# Side-chain substitutions in a minibinder against a Veillonella protein

The target is a nucleotidyltransferase domain protein from an unclassified Veillonella.

Target sequence: MKTLDEIRNLIAPVLELYHVKSAYLFGSYARGEATETSDVDLFVVFDNDSISLFEVGGLLETLKEVLQMDVDLLTDGNKLTKRFQENLYRDMIHIYGDIYGEQRYIS

Starting binder sequence: SYEEEERKGRNSKAFRERRRKLLRLYDKFSRVKSRRELRELRESIDESELKDPLVRRFYEYLVRKTEQRLEAQ

A model of the two together, with the target as the first chain:
């Protein structure tokens, strides 16, 4: 398994390439329960642009390649149950870019 | 829509080239087994390949990561 710092540094250029606004870990890595076989569970928010399913698929594959690990990728376009959303927002750890829902960025 | 055309105007060829460079750098650095090989790899990478700030930042991380890995041997 990888440290959070390793995950951050490996994925940052990929997230930038795909114009990701912000990203969060969830699941076992966020709860400190990850093992050698755990997926890296990522929730990503895109930079206001429409992103195609092709682009999301490419992001997923590139993340798998730089991490050399299985990745479970959720986006802000995914349909999630209310319960899952509540759990996600409670447990997720910010790892890239702007804080989700923050309006402090001005430029 | 024109927004879709603007994104397509960025041309997936350029995007795929940037992606390919990132993955190629990752692969090359992951194969380095010694400080001599690290030096040789760095010398083989032309400055023109590092004009893109995204690629350069990842390159710099990979150098640091590889140095740390080799020191832990």
């Amino acid at each position: 398994m990888k440290t959070l710092d390793e995950i951050r540094n490996l994925i940052a250029p990929v997230l930038e390439l795909y114009h990701v606004k912000s990203a969060y870990l969830f699941g076992s890595y966020a709860r400190g329960e990850a093992t050698e076989t755990s997926d890296v569970d990522l929730f990503v928010v895109f930079d206001n642009d429409s992103i195609s399913l092709f682009e999301v698929g490419g992001l997923l594959e590139t993340l798998k390649e730089v991490l050399q690990m299985d990745v479970d990728l959720l986006t802000d376009g995914n349909k999630l149950t209310k319960r899952f959303q509540e759990n996600l927002y409670r447990d997720m750890i910010h790892i890239y870019g702007d804080i989700y829902g923050e309006q402090r960025y001005i430029s | 829509s024109y927004e879709e055309e603007e994104r397509k105007g960025r041309n997936s060829k350029a995007f795929r080239e940037r992606r390919r460079k990132l993955l190629r750098l990752y692969d090359k650095f992951s194969r380095v087994k010694s400080r001599r090989e690290l030096r040789e790899l760095r010398e083989s990478i032309d400055e023109s390949e590092l004009k893109d700030p995204l690629v350069r930042r990842f390159y710099e991380y990979l150098v640091r990561k590889t140095e740390q890995r080799l020191e832990a041997q």

All structures and effects described here come from computation, and none was measured by experiment.

## Step 1. Positions 4 and 54

Changing the binder's Glu4 to Leu and Leu54 to Ala is expected to reduce affinity greatly. Glu4, in helix 1, makes no lasting target contact, whereas Leu54, in helix 5, rests against the target's Pro13, Glu16 and Leu17. The variant cannot be placed reliably on the target, probably because alanine covers too little of that patch, although neither substitution is tested alone. The starting design remains the running best.

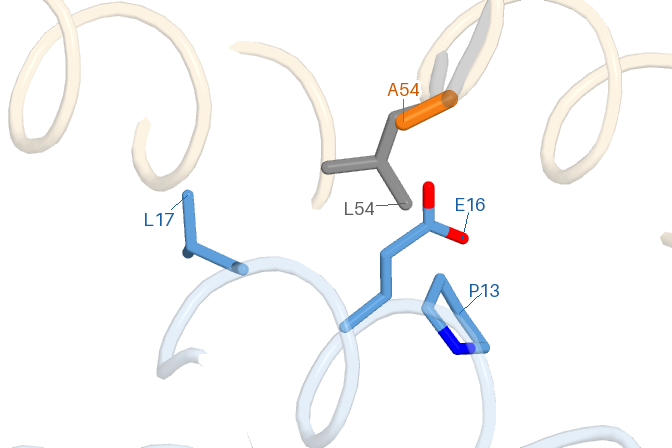
Leu54 to Ala, overlaid on the earlier pose, with the old side chain gray, the new one orange and target Pro13, Glu16 and Leu17 blue. Throughout, dashed lines are the polar contacts of just the one model drawn; the discussion ignores those that don't recur across predictions.

## Step 2. Positions 7 and 57

Arg7 to Lys together with Arg57 to Lys is predicted to be deleterious. Arg7 in helix 1 touches the target's Asp49, and Arg57 in helix 5 forms a salt bridge with its Glu16. Neither lysine holds a persistent contact. Charge is conserved, so arginine's longer reach or broader hydrogen-bonding group may matter at one or both sites.

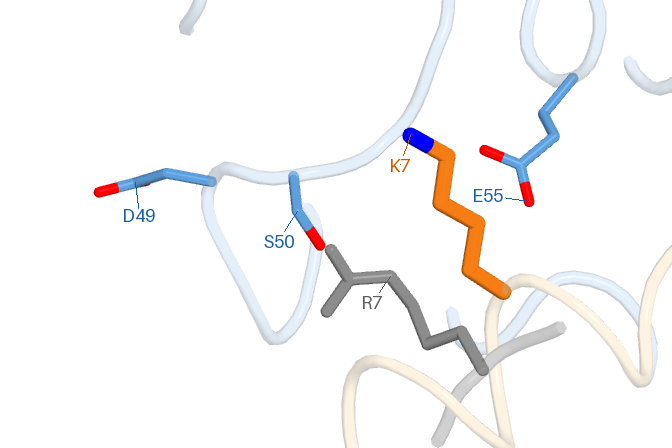
Arg7 to Lys, with target Asp49, Ser50 and Glu55.

## Step 3. Positions 7 and 54

A large loss of affinity is expected from Arg7 to Leu with Leu54 to His. No dependable binding mode emerges. Leucine removes the positive charge beside the target's Asp49, while histidine brings a polar ring to its nonpolar Pro13 and Leu17. Either could be responsible.

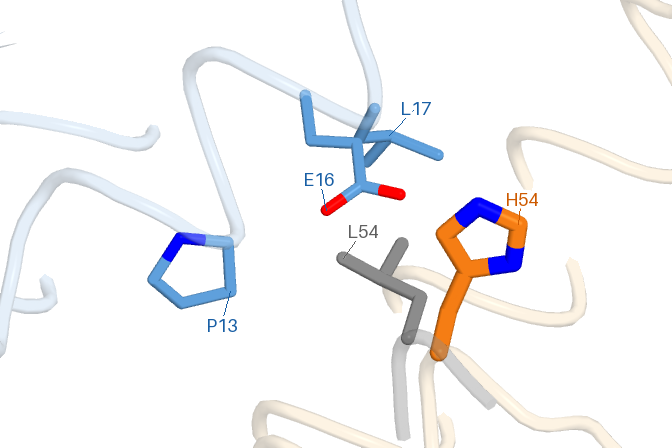
Leu54 to His, overlaid on the earlier pose, with target Pro13, Glu16 and Leu17.

## Step 4. Position 15

Phe15 to Val is predicted to be strongly deleterious. From helix 2, the phenylalanine lies against the target's Leu17 and Tyr18, and with valine the complex becomes uncertain. A short, branched side chain probably cannot replace the broad hydrophobic face of the ring.

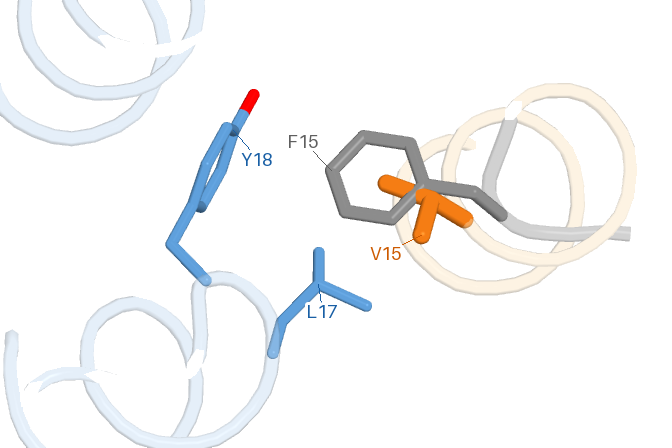
Phe15 to Val, overlaid on the earlier pose, with target Leu17 and Tyr18.

## Step 5. Positions 19 and 22

Combining Arg19 to Gln with Leu22 to Phe, both in helix 2, is expected to reduce affinity sharply. Arg19 lies against the target's Leu17, hydrogen bonds to Thr62 and pairs with Glu65, while Leu22 meets the target's Pro13. The variant has no well-defined position on the target. Glutamine cannot form the salt bridge and phenylalanine may crowd the proline, but their effects cannot be separated.

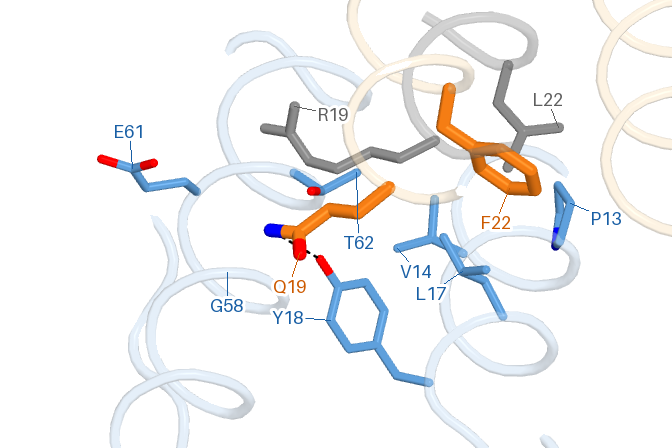
Arg19 to Gln and Leu22 to Phe, with target residues including Pro13, Leu17 and Thr62.

## Step 6. Positions 22 and 57

Leu22 to Glu with Arg57 to Lys is predicted to be highly deleterious, and the binder no longer docks convincingly. Lys57 gives up the salt bridge to the target's Glu16 in step 2, yet that variant still docks. Suspicion therefore falls on Glu22, which would put a charge against the target's nonpolar Pro13.

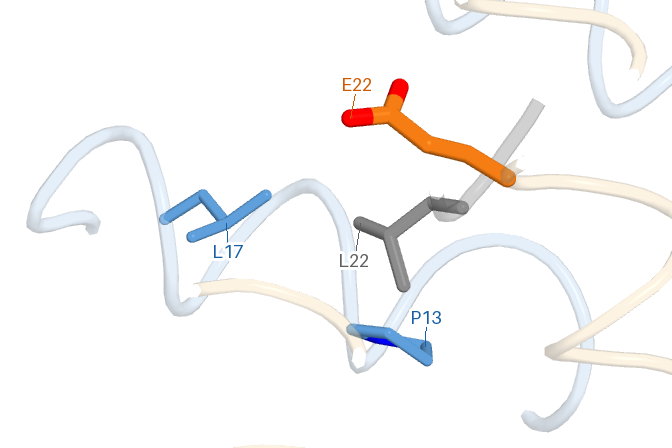
Leu22 to Glu, with target Pro13 and Leu17.

## Step 7. Position 61

With Tyr61 to Arg, affinity is expected to fall steeply. This helix 5 tyrosine covers the target's Asn9 and Leu10, and the arginine variant yields no trustworthy complex. A flexible, charged chain is presumably a poor replacement for a flat ring on this surface.

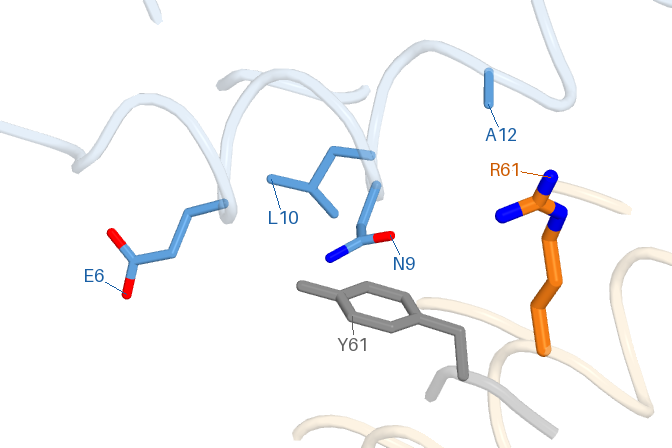
Tyr61 to Arg, with target Glu6, Asn9, Leu10 and Ala12.

## Step 8. Positions 10 and 54

Arg10 to Lys paired with Leu54 to Pro is predicted to be severely deleterious. Arg10, in a loop, only grazes the target's His19 and Asp49, so proline is the likelier reason that the placement becomes unreliable. It removes the leucine that covers the target's Pro13, Glu16 and Leu17, and it may distort helix 5.

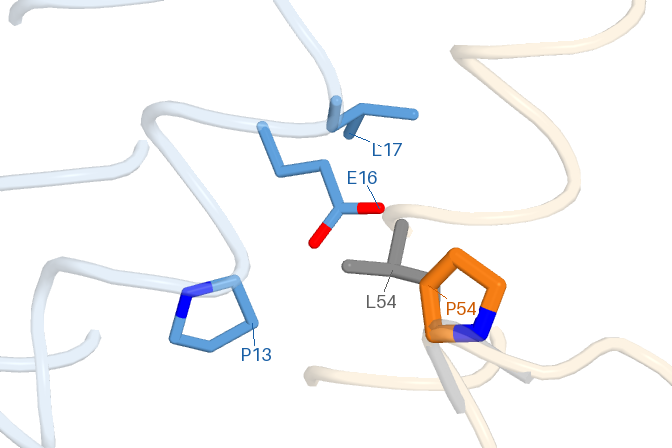
Leu54 to Pro, overlaid on the earlier pose, with target Pro13, Glu16 and Leu17.

## Step 9. Position 58

Phe58 to Val is expected to reduce affinity substantially. The helix 5 phenylalanine contacts the target's Pro13, whereas the valine variant has no credible docked arrangement. Valine branches at its beta carbon, close to the backbone, which may strain the helix or fit awkwardly against the proline.

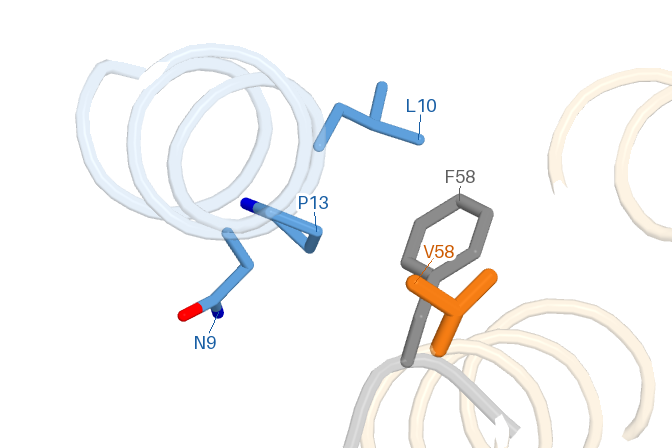
Phe58 to Val, with target Asn9, Leu10 and Pro13.

## Step 10. Positions 23 and 34

The pair Leu23 to Ile and Ser34 to Asp is predicted to be strongly deleterious. In helix 2, isoleucine keeps leucine's contact with the target's Glu65, and loop position 34 has no regular target contact before or after. However, the binder's Arg19 loses its hydrogen bond to the target's Thr62. Altered packing may displace the arginine, but the contacts hardly explain so large an effect.

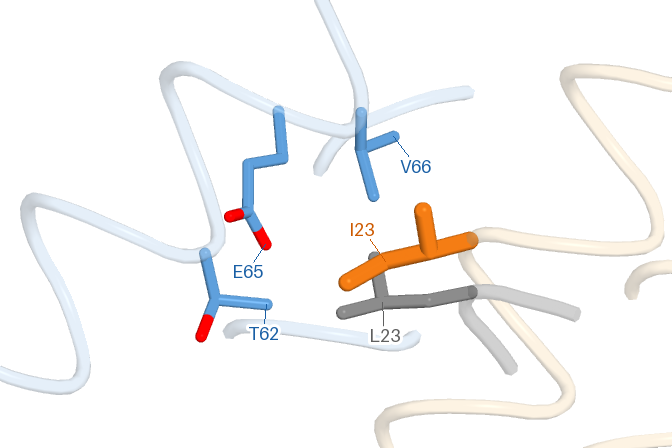
Leu23 to Ile, with target Thr62, Glu65 and Val66.

## Step 11. Positions 58 and 69

Phe58 to Ala with Arg69 to Lys, both in helix 5, is expected to enhance affinity. Alanine still touches the target's Pro13, and neither residue at position 69 engages the target consistently. Elsewhere, the binder's Tyr26 gains a hydrogen bond to the backbone of the target's Leu10 and loses contact with Gln68.

Alanine is small and, unlike the valine of step 9, favors helices, so it may let the surfaces settle together. Its contribution is not isolated from that of Lys69. Both substitutions are carried forward in the new running best.

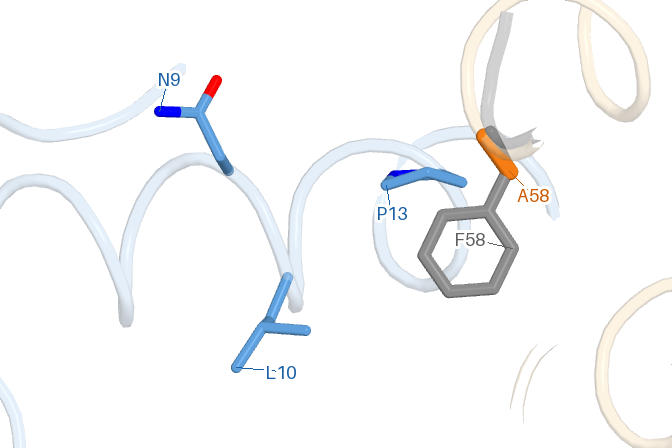
Phe58 to Ala, with target Asn9, Leu10 and Pro13.

## Step 12. Position 22

Relative to the new running best, Leu22 to Gln is predicted to be very deleterious. The binder's position on the target becomes uncertain. Glutamine is near leucine in size, but its amide would find no hydrogen-bonding partner on the ring of the target's Pro13.

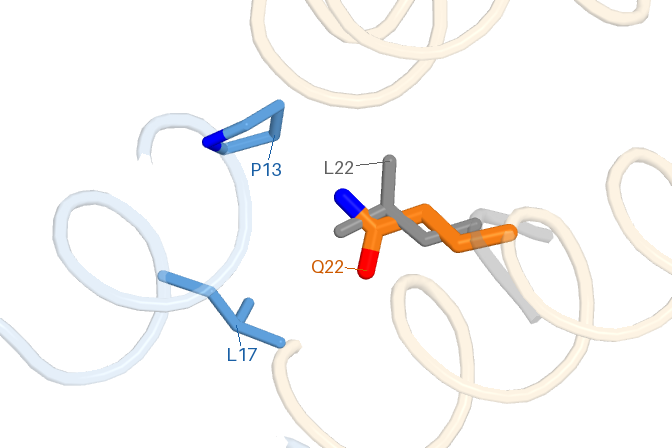
Leu22 to Gln, overlaid on the earlier pose, with target Pro13 and Leu17.

## Step 13. Positions 18 and 22

Arg18 to Ala together with Leu22 to Val is expected to reduce affinity greatly. These helix 2 residues lean on the target's Leu17 and Pro13, respectively, and the variant gives no reliable complex. Both side chains become shorter, so either or both may leave the hydrophobic patch poorly covered.

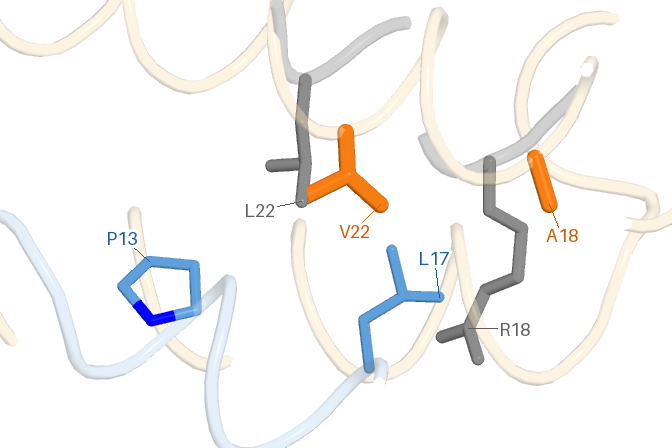
Arg18 to Ala and Leu22 to Val, with target Pro13 and Leu17.

## Step 14. Position 22

For Leu22 to Ile, the predicted effect is strongly deleterious, with no convincing binding mode. Isoleucine matches leucine in size and is similarly hydrophobic, but it branches one carbon nearer the backbone. The contact with the target's Pro13 thus appears to depend on shape as well as nonpolar character.

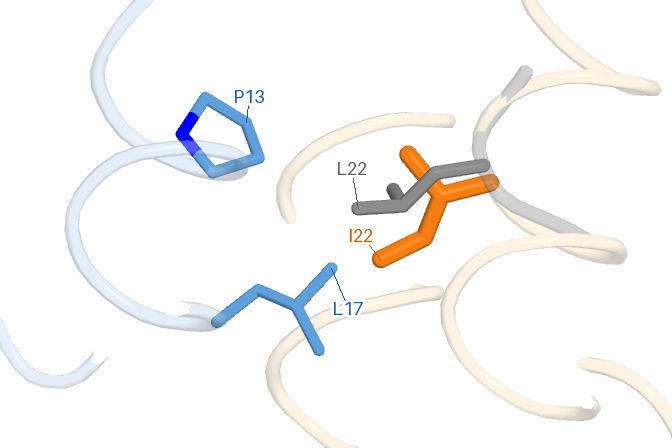
Leu22 to Ile, with target Pro13 and Leu17.

## Step 15. Position 22

Leu22 to Gly is expected to reduce affinity drastically. The variant cannot be positioned with any certainty. Glycine offers no side chain to the target's Pro13, and its flexibility may also loosen helix 2.

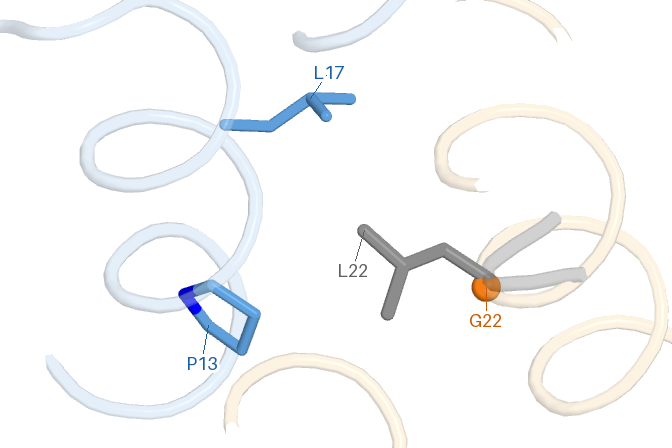
Leu22 to Gly, overlaid on the earlier pose, with target Pro13 and Leu17.

## Step 16. Position 61

Tyr61 to His is predicted to be deleterious. Histidine touches the target's Pro13 in place of tyrosine's contacts with Asn9 and Leu10. A ring may be why this variant still docks when the arginine variant of step 7 does not, though that comparison spans different backgrounds. The smaller, more polar ring apparently cannot cover the same surface as tyrosine.

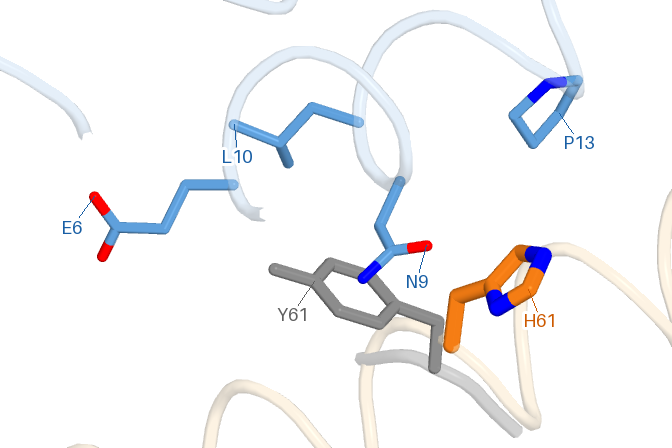
Tyr61 to His, with target Glu6, Asn9, Leu10 and Pro13.

## Step 17. Position 65

Lys65 to Arg is expected to enhance affinity greatly. The helix 5 lysine lies against the target's Leu10. Arginine keeps that contact and adds a salt bridge to the target's Glu6, probably through its greater reach. It also approaches the target's positively charged Lys2, but any repulsion seems to be outweighed. Arg65 joins Ala58 and Lys69 in the running best.

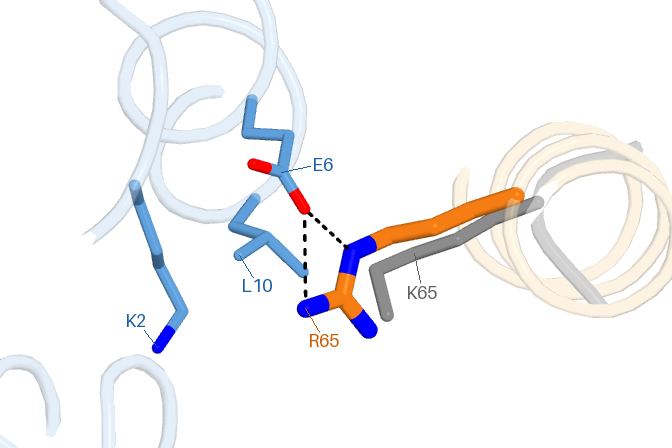
Lys65 to Arg, with target Lys2, Glu6 and Leu10.

## Step 18. Positions 15 and 65

Phe15 to Tyr with Arg65 to Tyr is predicted to be highly deleterious. Tyr15 preserves the contacts with the target's Leu17 and Tyr18. Tyr65 touches the target's Glu6 and Leu10 and removes the like charge near Lys2, but forms no salt bridge. The binder's Leu23 also loses contact with the target's Glu65. The missing ion pair is a plausible cause, although the added hydroxyl at position 15 may contribute.

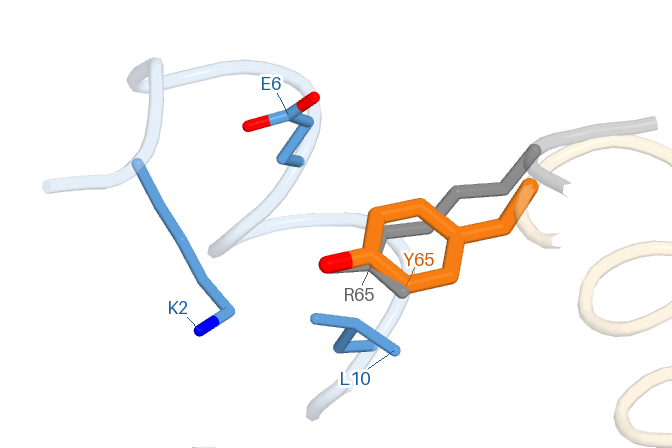
Arg65 to Tyr, with target Lys2, Glu6 and Leu10.

## Step 19. Position 22

A large drop in affinity is expected for Leu22 to Arg. No dependable complex is obtained, probably because a long, charged side chain cannot reproduce leucine's compact, nonpolar fit against the target's Pro13.

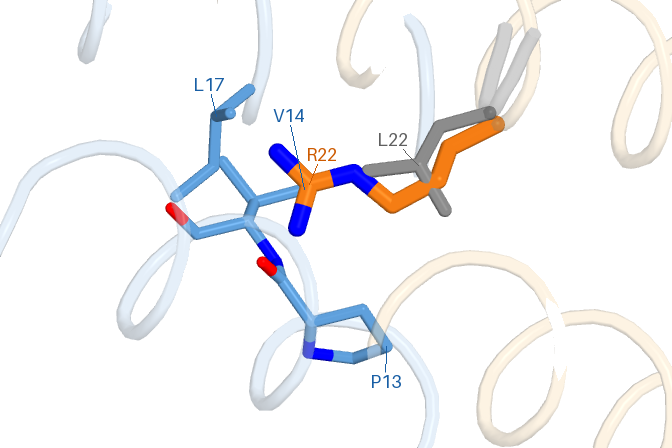
Leu22 to Arg, overlaid on the earlier pose, with target Pro13, Val14 and Leu17.

## The resulting design

The best design overall is that of step 17, carrying Phe58 to Ala, Lys65 to Arg and Arg69 to Lys. Its interface is modelled with confidence, and its predicted affinity is much greater than that of the starting design.

Final binder sequence: SYEEEERKGRNSKAFRERRRKLLRLYDKFSRVKSRRELRELRESIDESELKDPLVRRAYEYLVRRTEQKLEAQ

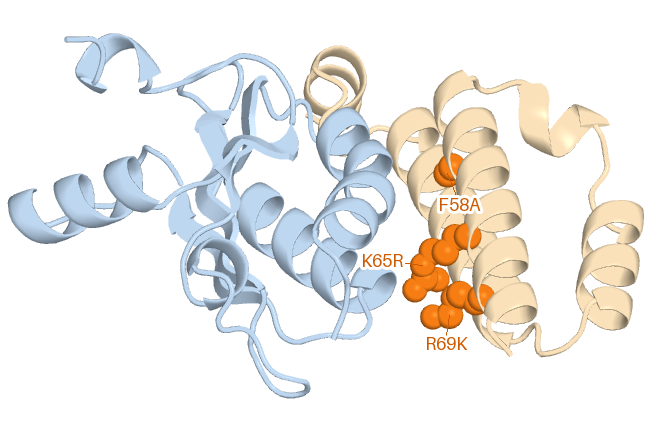
The final complex, with the target pale blue, the binder pale orange and the side chains that differ from the start as orange spheres.

## What the target asks of a binder

The predictions favor close, largely hydrophobic coverage of the target's helical surface at Leu10, Pro13, Leu17 and Tyr18, supplied by binder helices 2 and 5. They favor leucine at binder position 22, where even isoleucine fares badly, and large aromatic rings at Phe15 and Tyr61. Leu54 also appears important, although it is only ever changed alongside another residue. Small Ala58 is accommodated against the target's Pro13, and the binder's Tyr26 contacts the target's Val66 and hydrogen bonds to the Leu10 backbone.

Around this core, the predictions favor arginines that reach acidic target residues. The evidence is clearest for Arg65 with Glu6, while the final model also pairs Arg57 with Glu16 and Arg10 with Glu55. The binder's Arg18 and Arg19 lie against the target's Leu17, with Arg19 hydrogen bonding to its Tyr18 and Thr62, and the binder's Leu23 meets the target's Glu65.

The predictions disfavor polar or charged side chains at binder position 22, valine at 15 or 58, and arginine or histidine at 61. They also caution against treating similar residues as interchangeable, since branching and reach appear to matter here as much as polarity and charge.